Shaping a Minibinder for an Acinetobacter Acetyltransferase

The target is a GCN5-related N-acetyltransferase from Acinetobacter. The site combines a loop rich in hydrophobic residues, neighboring strands and helices, and a patch of aspartates. An 86-residue minibinder meets it with helix 1, helix 3 and a C-terminal tail. Nothing here is measured in a lab: every structure and every outcome is computed.

Target sequence: MRLYYEPLTVEHADLIYSYTLDDDLYRFIPDVKYPEREGLRQRFRQLAKGSGTLEEVWVNWVVFDDTSQQQPIGTLQATIFPHKQTAYVGYIIFKDFWNKGYATQALKWLETYLNQQYAIYNIEAYVDQNNHASKRVLEKCYFKYSACDGSDAVFSKNHLNRLDHDY

Starting binder, the first parent sequence: MLEQVREQLYEAARALMDTGEPVEVVLDGETVTLPPDGAEILARYVEAYAADPDADEDFVAQMRRVLKNLRRRAQGEPSNMYYAQA

Backbone model:
Amino acid sequence: MRLYYEPLTVEHADLIYSYTLDDDLYRFIPDVKYPEREGLRQRFRQLAKGSGTLEEVWVNWVVFDDTSQQQPIGTLQATIFPHKQTAYVGYIIFKDFWNKGYATQALKWLETYLNQQYAIYNIEAYVDQNNHASKRVLEKCYFKYSACDGSDAVFSKNHLNRLDHDY
Amino acid sequence: MLEQVREQLYEAARALMDTGEPVEVVLDGETVTLPPDGAEILARYVEAYAADPDADEDFVAQMRRVLKNLRRRAQGEPSNMYYAQA
């Protein structure tokens, strides 16, 4: 299955706002829903503007399924520290699209993007210890548990971009 | 009243996450100015809410996760953001 990725814009807030109202999206993540559309627009404006420094780069997308190419299914993000050669990744799949392999596919795409566009091979994700579905996604993407930080499990993936043949 | 306090905590958390400037928010019926690193101020109100036996436990857990992320940001650590629901 093929997904489509659009760099996040303010106008995407209008497109996805209704999906962001589902309380189940926030059960295990460090975020709260926006009670008004303009709030989400302001957040997306912030994200599109960036951190204001080259030492911390924000990249964000809205993810669409390839069936309609107009159906948003979630968001995808990374925070990149080029001087540390490390990125921190996250995603939200809207509830209607859970359990369809979309998170796994999106995270694999993001890894390739980080490798190719930023030469970043050390990738980390924080996940609530009780968020078993997201732990499974990270494991399917070959992230490994590396640490505990309070209620969060830290998963990391560090690999070389190899072109060797496996014979 | 508990619903009003929860709503006020929710809006205060949102305000801290959305801005790097001091913000005025309502907490426990009073106007409070939160500095950009105001996670510890907000934490005191969250824990006061959590002490009520009728407090929404899922909401408290959510607020504690938000506070953890805000603290990481204040320390210059990776504070980003979103874990999946898949």
């Amino acid at each position: 299955m093929r997904l489509y990725y659009e760099p996040l814009t303010v106008e995407h807030a209008d497109l996805i706002y209704s999906y962001t109202l589902d309380d189940d999206l926030y059960r295990f993540i460090p975020d709260v829903k926006y009670p008004e559309r303009e709030g989400l627009r302001q957040r997306f404006r912030q994200l599109a503007k960036g951190s204001g420094t080259l030492e911390e780069v924000w990249v964000n997308w809205v993810v669409f399924d390839d069936t309609s190419q107009q159906q948003p299914i979630g968001t995808l993000q990374a925070t990149i520290f080029p001087h540390k050669q490390t990125a921190y990744v996250g995603y939200i799949i809207f509830k209607d699209f859970w359990n369809k392999g979309y998170a796994t596919q999106a995270l694999k795409w993001l890894e390739t993007y980080l490798n190719q566009q930023y030469a970043i091979y050390n990738i980390e994700a924080y996940v609530d210890q009780n968020n078993h579905a997201s732990k499974r996604v990270l494991e399917k993407c070959y992230f490994k548990y590396s640490a505990c930080d309070g209620s969060d499990a830290v998963f990391s993936k560090n690999h070389l971009n190899r072109l060797d043949h496996d014979y | 009243m508990l619903e009003q306090v929860r709503e006020q905590l929710y809006e205060a958390a949102r305000a801290l996450m959305d801005t790097g400037e001091p913000v005025e928010v309502v907490l426990d019926g009073e106007t409070v100015t939160l500095p950009p690193d105001g996670a510890e101020i907000l934490a005191r109100y969250v824990e006061a809410y959590a002490a009520d036996p009728d407090a929404d436990e899922d909401f408290v857990a959510q607020m504690r996760r938000v506070l953890k992320n805000l603290r990481r940001r204040a320390q210059g650590e990776p504070s980003n953001m979103y874990y999946a629901q898949a």

1. What happens if we make E11→R, Y83→L and A86→Q together? Binder E11, in helix 1, grazes target P35. In the tail, Y83 lies against target I29, P30 and Y126 and hydrogen-bonds to D152, while A86 makes only glancing contacts. The mutant is a better predicted binder and becomes the parent sequence. R11 rests on target P35 and forms a salt bridge with E36, L83 settles among target G90, Y91, V127, S134 and L138, and Q86 touches little. Leucine plausibly suits that largely nonpolar surface, but this comparison cannot apportion the credit.

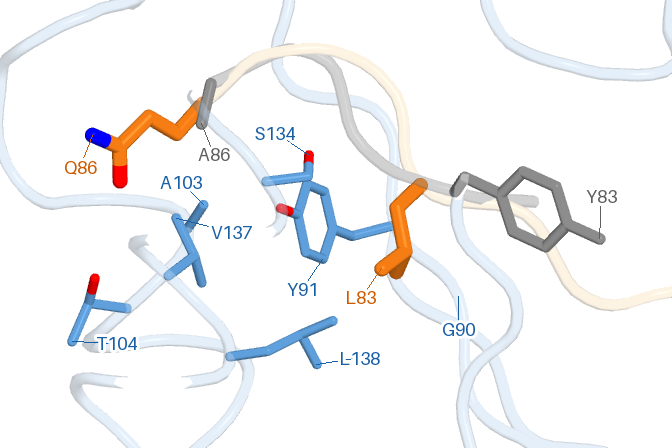
Y83→L and A86→Q near target Y91, S134 and L138, with old side chains gray, new ones orange and target residues blue. Throughout, dashed lines are the polar contacts of just the one model drawn; some don't hold up in repeat predictions, and the text doesn't count them.

2. Can lysine stand in for arginine in R14→K? From helix 1, R14 forms a salt bridge with target D31 and lies against V32 and Y34, hydrogen-bonding to each. The mutant comes out behind in the prediction, so R14 stays. Lysine makes the same contacts, although binder Y10 loses target K33 and R11 loses P35. Arginine's broad, flat tip may position the helix better, but the contacts at position 14 do not explain the difference.

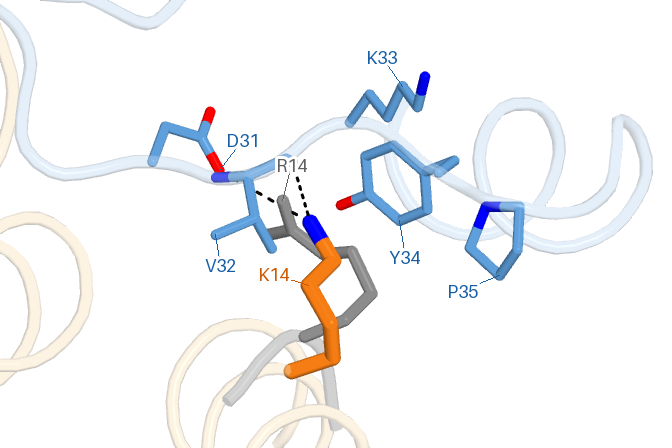
R14→K beside target D31, V32 and Y34.

3. What does an aromatic ring do at the end of the tail, with Q86→F? Binder Q86 only brushes target W98, N99 and A133. The mutation is predicted to be neutral and is not kept. F86 leans on target W98, and binder R65 picks up target I29. Apparently an added contact need not bring a net gain.

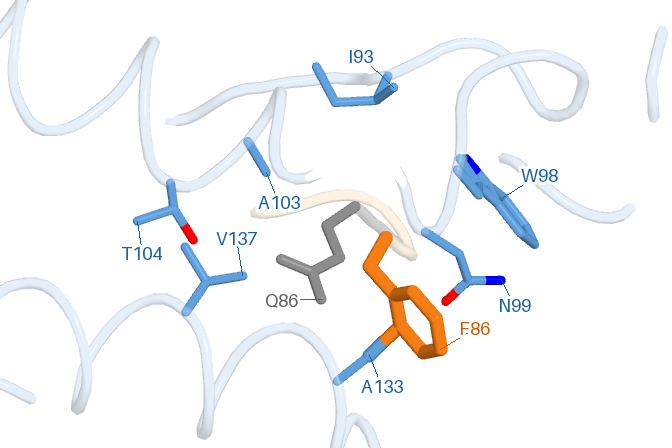
Q86→F near target W98, N99 and A133.

4. Suppose we reverse a charge in helix 3 with R65→E? Binder R65 lies along target F28 and P30 and hydrogen-bonds to the backbone of R27. The calculation strongly disfavors this mutant, and we discard it. E65 still touches P30, but it gives up the hydrogen bond and sits close to target D128. Repulsion between the carboxylates probably compounds the lost hold on the loop.

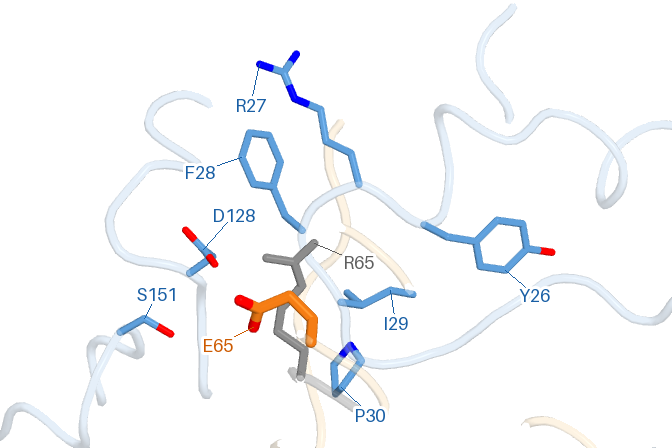
R65→E with target R27, F28, P30 and D128.

5. How do R65→V, A84→L and Q86→K fare as a set? Binder R65 holds the target loop as before, A84 touches target I29 and I92 and bonds backbone to backbone with Y91, and Q86 skims target W98. The result is a poorer predicted binder, and the parent sequence stands. V65 touches target I29 and P30 without the bond to R27. L84 shifts toward target A125 and L138, losing its backbone bond to Y91, and K86 meets target W98 and A133. The lost hydrogen bonds may matter, though no single mutation can be blamed.

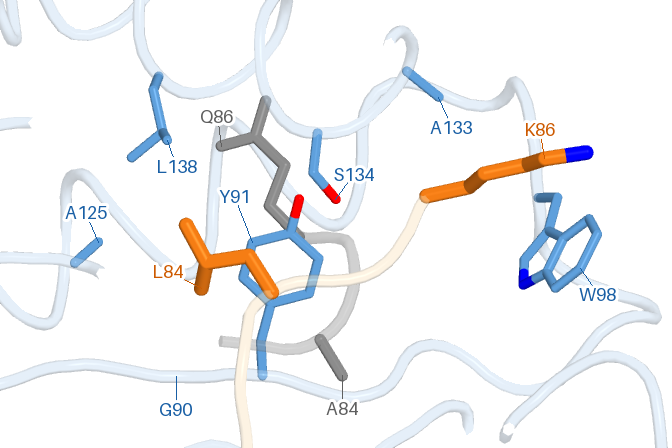
A84→L and Q86→K near target Y91, W98 and L138, with the old binder laid onto the new pose.

6. What follows from removing a hydroxyl in the tail, with Y82→F? Binder Y82 sits against target I29, P30 and I92, hydrogen-bonds to D31 and pairs with the backbone of Y91. The prediction comes out about level, and we retain tyrosine. F82 only grazes target V89, G90 and Y91, while the backbone of binder A84 gains hydrogen bonds to target N131 and S134. The tail seems to compensate by rearranging.

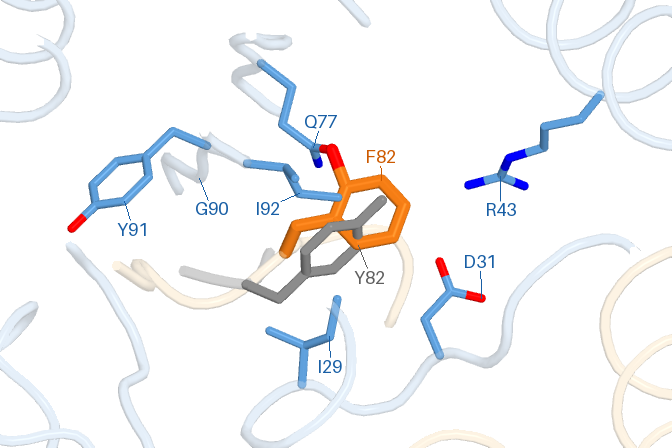
Y82→F among target I29, D31, Y91 and I92.

7. And if position 65 carries a polar ring, with R65→H? The binder's arginine spans target F28, P30 and the backbone of R27. This mutation is predicted to be deleterious and is dropped. H65 keeps P30 and hydrogen-bonds to target D128, S151 and D152, but leaves R27 and F28. The new bonds evidently cannot replace what a long, positively charged side chain provides.

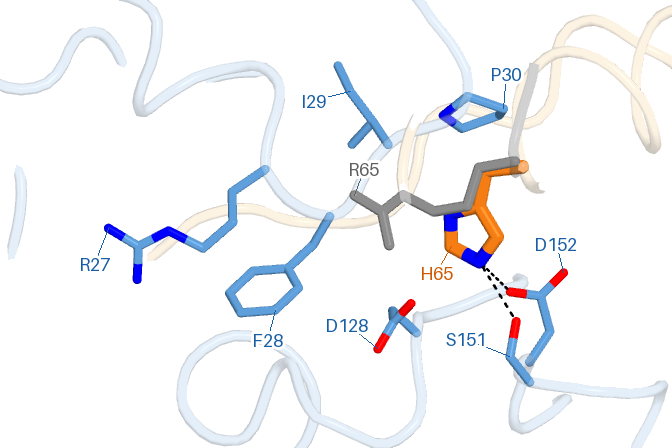
R65→H with target P30, D128, S151 and D152.

8. What if Q86→A restores the starting residue at the tail's end? Glutamine here has only faint contact with target W98, N99 and A133. The mutant comes out ahead in the prediction and is our new parent sequence. A86 nestles against target Y91 and makes a backbone hydrogen bond with N99, probably because a small side chain lets the main chain approach. The first mutant therefore seems to have gained despite its glutamine.

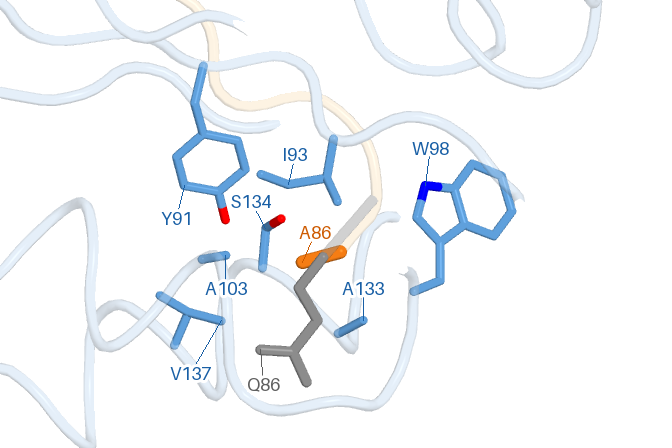
Q86→A near target Y91, W98 and A133.

9. How does helix 3 respond to one more carbon, in V66→L? Binder V66 rests on target P30 and D31. The mutant is a far poorer predicted binder, so valine remains. L66 reaches target V32 as well, but binder R65 loses contact with target F28 and I29, and Q62 loses its hydrogen bond to the I29 backbone. The extra bulk likely props its neighbors away from the loop.

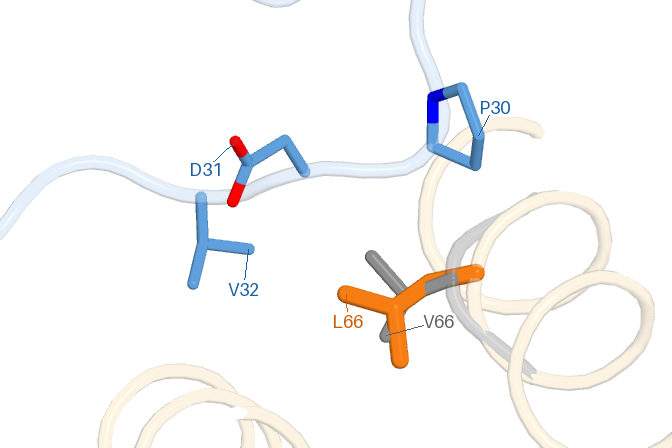
V66→L against target P30, D31 and V32.

10. What about N80→L, in the tail? In the current parent sequence, N80 has no lasting contact with the target. The calculation favors the mutation, and we carry it forward. L80 lies against target Y126, and binder D58 gains a salt bridge with target R27, although Q62 loses hydrogen bonds to the target backbone. A nonpolar side chain plausibly suits the tyrosine ring better than an amide does.

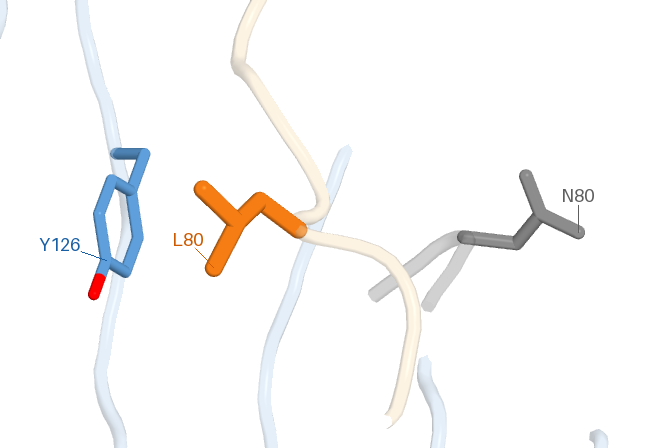
N80→L beside target Y126, with the old binder laid onto the new pose.

11. With L80 in place, how does V66→L behave? Binder V66 still sits on target P30 and D31. The mutant comes out behind in the prediction and is set aside. Leucine keeps those partners, while binder R65 again loses target I29. Seeing this in both backgrounds strengthens the inference that leucine crowds the arginine next door.

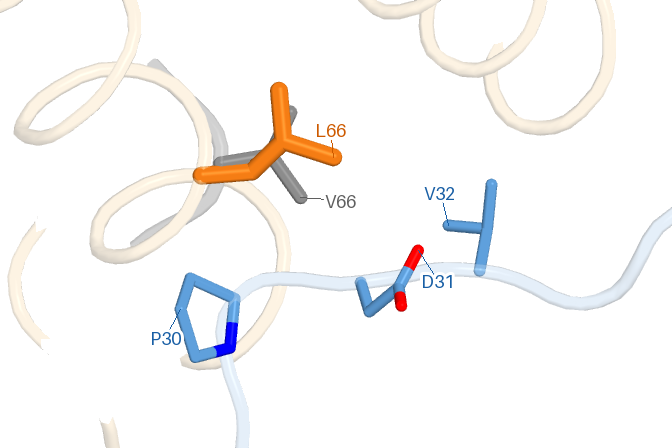
V66→L with target P30, D31 and V32.

12. What do you expect from R14→H, D18→I and R65→F together? Binder R14 pairs with target D31, and D18, also in helix 1, hydrogen-bonds to target Y34. R65 now bonds to the backbones of target R27 and F28 and forms a salt bridge with D128. The combination is predicted to be strongly deleterious, and none of it is kept. H14 and F65 preserve the packing but lose the salt bridges, F65 cannot make the backbone bonds, and I18 leaves Y34. Packing alone seems insufficient, though each mutation's share is unknown.

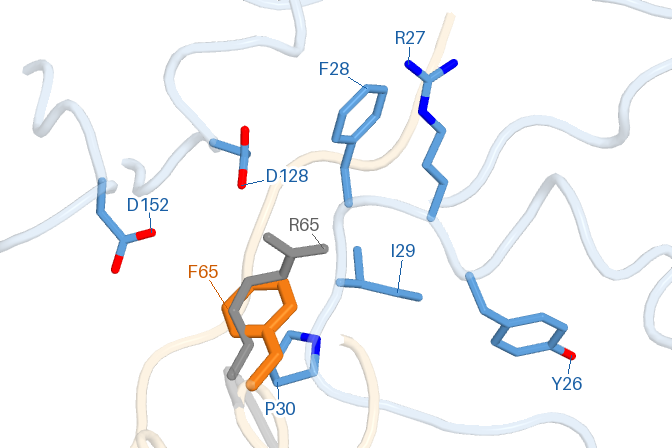
R65→F with target R27, F28, I29, P30 and D128.

13. Does S79→P make any difference? This serine in the binder's tail has no consistent partner on the target. The mutation is predicted to be beneficial and joins the parent sequence. Proline finds no regular partner either, so contacts do not explain the gain. Its ring restricts the backbone, which might hold the tail nearer its bound shape.

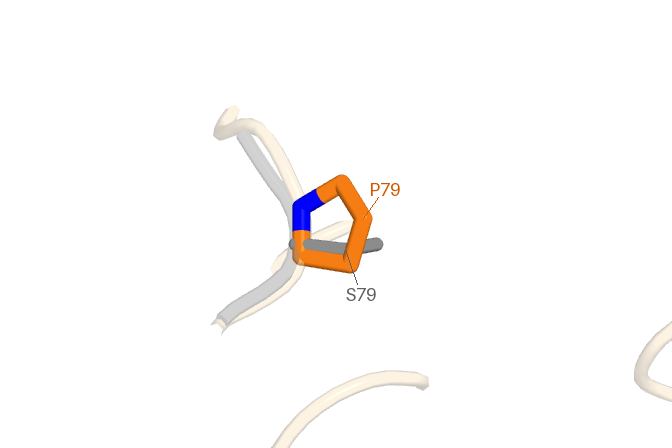
S79→P, with no target residue close enough to be drawn.

14. What if we keep the charge and lengthen the side chain, with D18→E? Binder D18 touches target Y34 and hydrogen-bonds to it. The calculation disfavors the mutant, leaving aspartate in place. E18 still touches Y34 but lacks the hydrogen bond, and binder Y10 slips off target K33. The added methylene probably carries the carboxylate out of position.

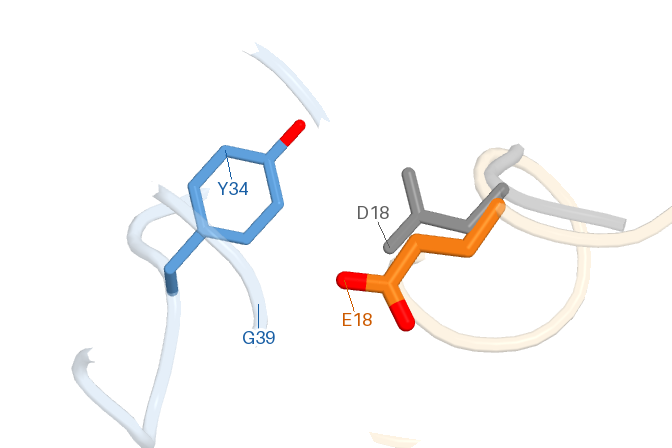
D18→E near target Y34 and G39.

15. How does the tail take a positive side chain at its tip, with A86→R? Binder A86 lies against target Y91 and bonds to the backbone of N99. The mutant falls far behind in the prediction, and alanine stays. R86 reaches target W98 and still bonds to N99, but it leaves Y91 and approaches target R27, which loses its salt bridge with binder D58. Bulk and charge repulsion are both likely causes.

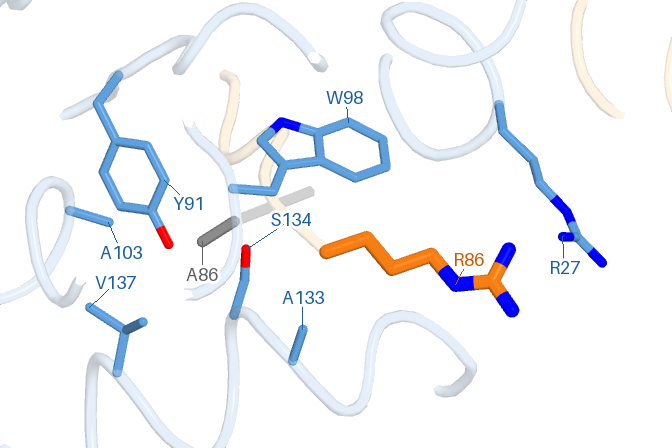
A86→R near target R27, Y91 and W98.

16. What comes of removing a charge from helix 1, with R11→M? At this stage binder R11 simply rests on target P35. The calculation has no real preference, so the parent sequence is unchanged. M11 covers the same proline, suggesting that the nonpolar stretch of either side chain will serve and that the positive charge is dispensable.

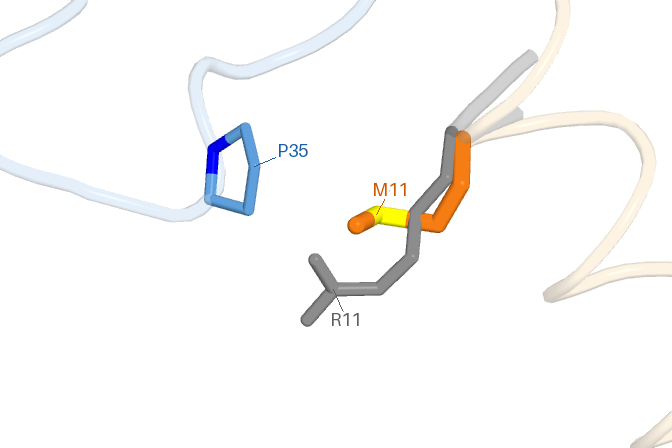
R11→M beside target P35.

17. And one turn along the helix, what does R14→V do? Binder R14 pairs with target D31, hydrogen-bonds to Y34 and the V32 backbone, and extends to P35. This is a much poorer predicted binder, and we keep arginine. V14 retains contact with target V32 and Y34 but none of the polar bonds. Taken with the lysine mutant, this suggests that reach, charge and the shape of arginine's tip all matter.

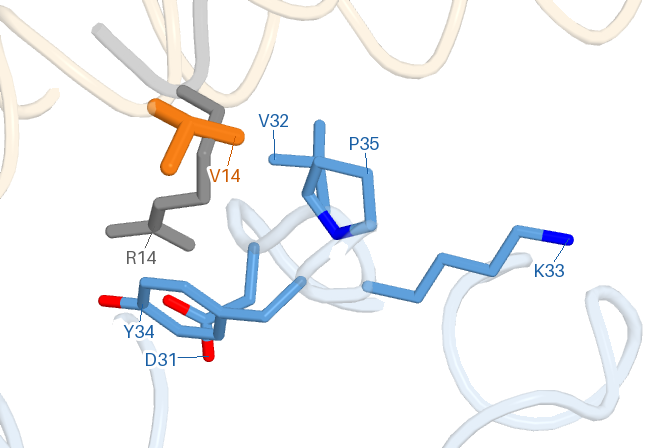
R14→V with target D31, V32, Y34 and P35.

18. Where do K68→N, L80→W and Q85→W take us? Binder K68, in helix 3, forms salt bridges with target D149 and D152, L80 lies on target Y126, and Q85 touches target F28 and W98. The set is heavily disfavored by the calculation and is not adopted. N68 loses its hold on the target, W80 moves to target D31 and R43, and W85 makes only weak contacts. Lost charge pairing and a tail displaced by large rings could each contribute, but we cannot separate them.

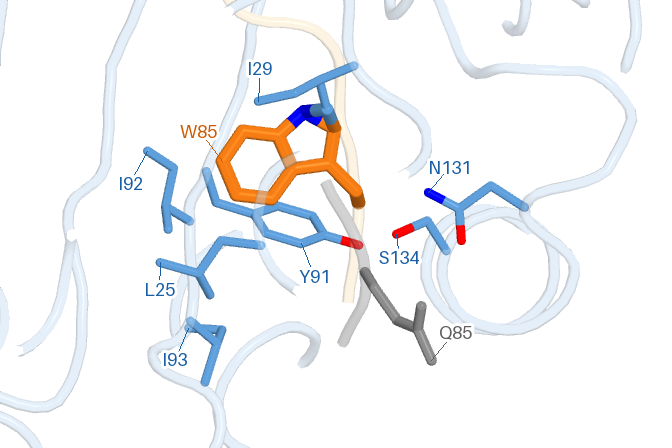
Q85→W near target Y91, I93, N131 and S134.

The best design overall is mutant 13, which carries E11→R, S79→P, N80→L and Y83→L. It is a far better predicted binder than the starting design, and its interface is modelled with confidence.

Final sequence: MLEQVREQLYRAARALMDTGEPVEVVLDGETVTLPPDGAEILARYVEAYAADPDADEDFVAQMRRVLKNLRRRAQGEPPLMYLAQA

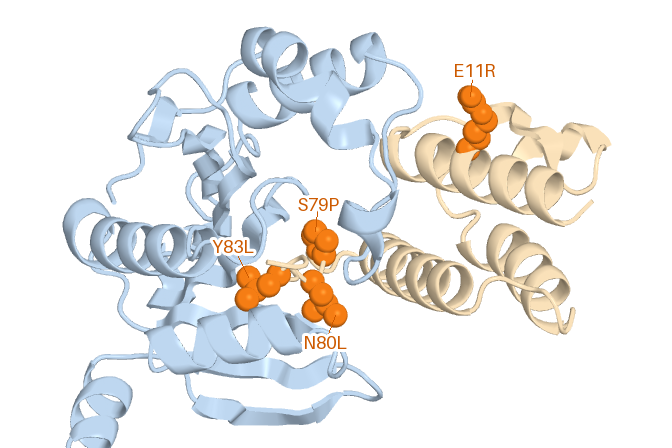
The whole final complex, with the target pale blue, the binder pale orange and side chains that differ from the start as orange spheres.

So what does this target want from a binder? On the helices, the predictions favor polar side chains of just the needed reach: arginine at 14 for target D31, V32 and Y34, aspartate at 18 for target Y34, and arginine at 65 for target R27 through P30 and D128. They prefer compact valine at 66, while position 11 accepts arginine or methionine. Binder D58 and K68 complement target R27 and the D149/D152 patch, although neither is tested alone.

In the tail, the predictions favor proline at 79, leucine at 80 against target Y126, and a small alanine at 86. Leucine at 83, near target Y91 and L138, probably helps too, though its effect is never isolated. The changes they discourage are replacing the arginines at 14 and 65, lengthening the side chain at 18 or 66, and placing like charges near target D128 or R27.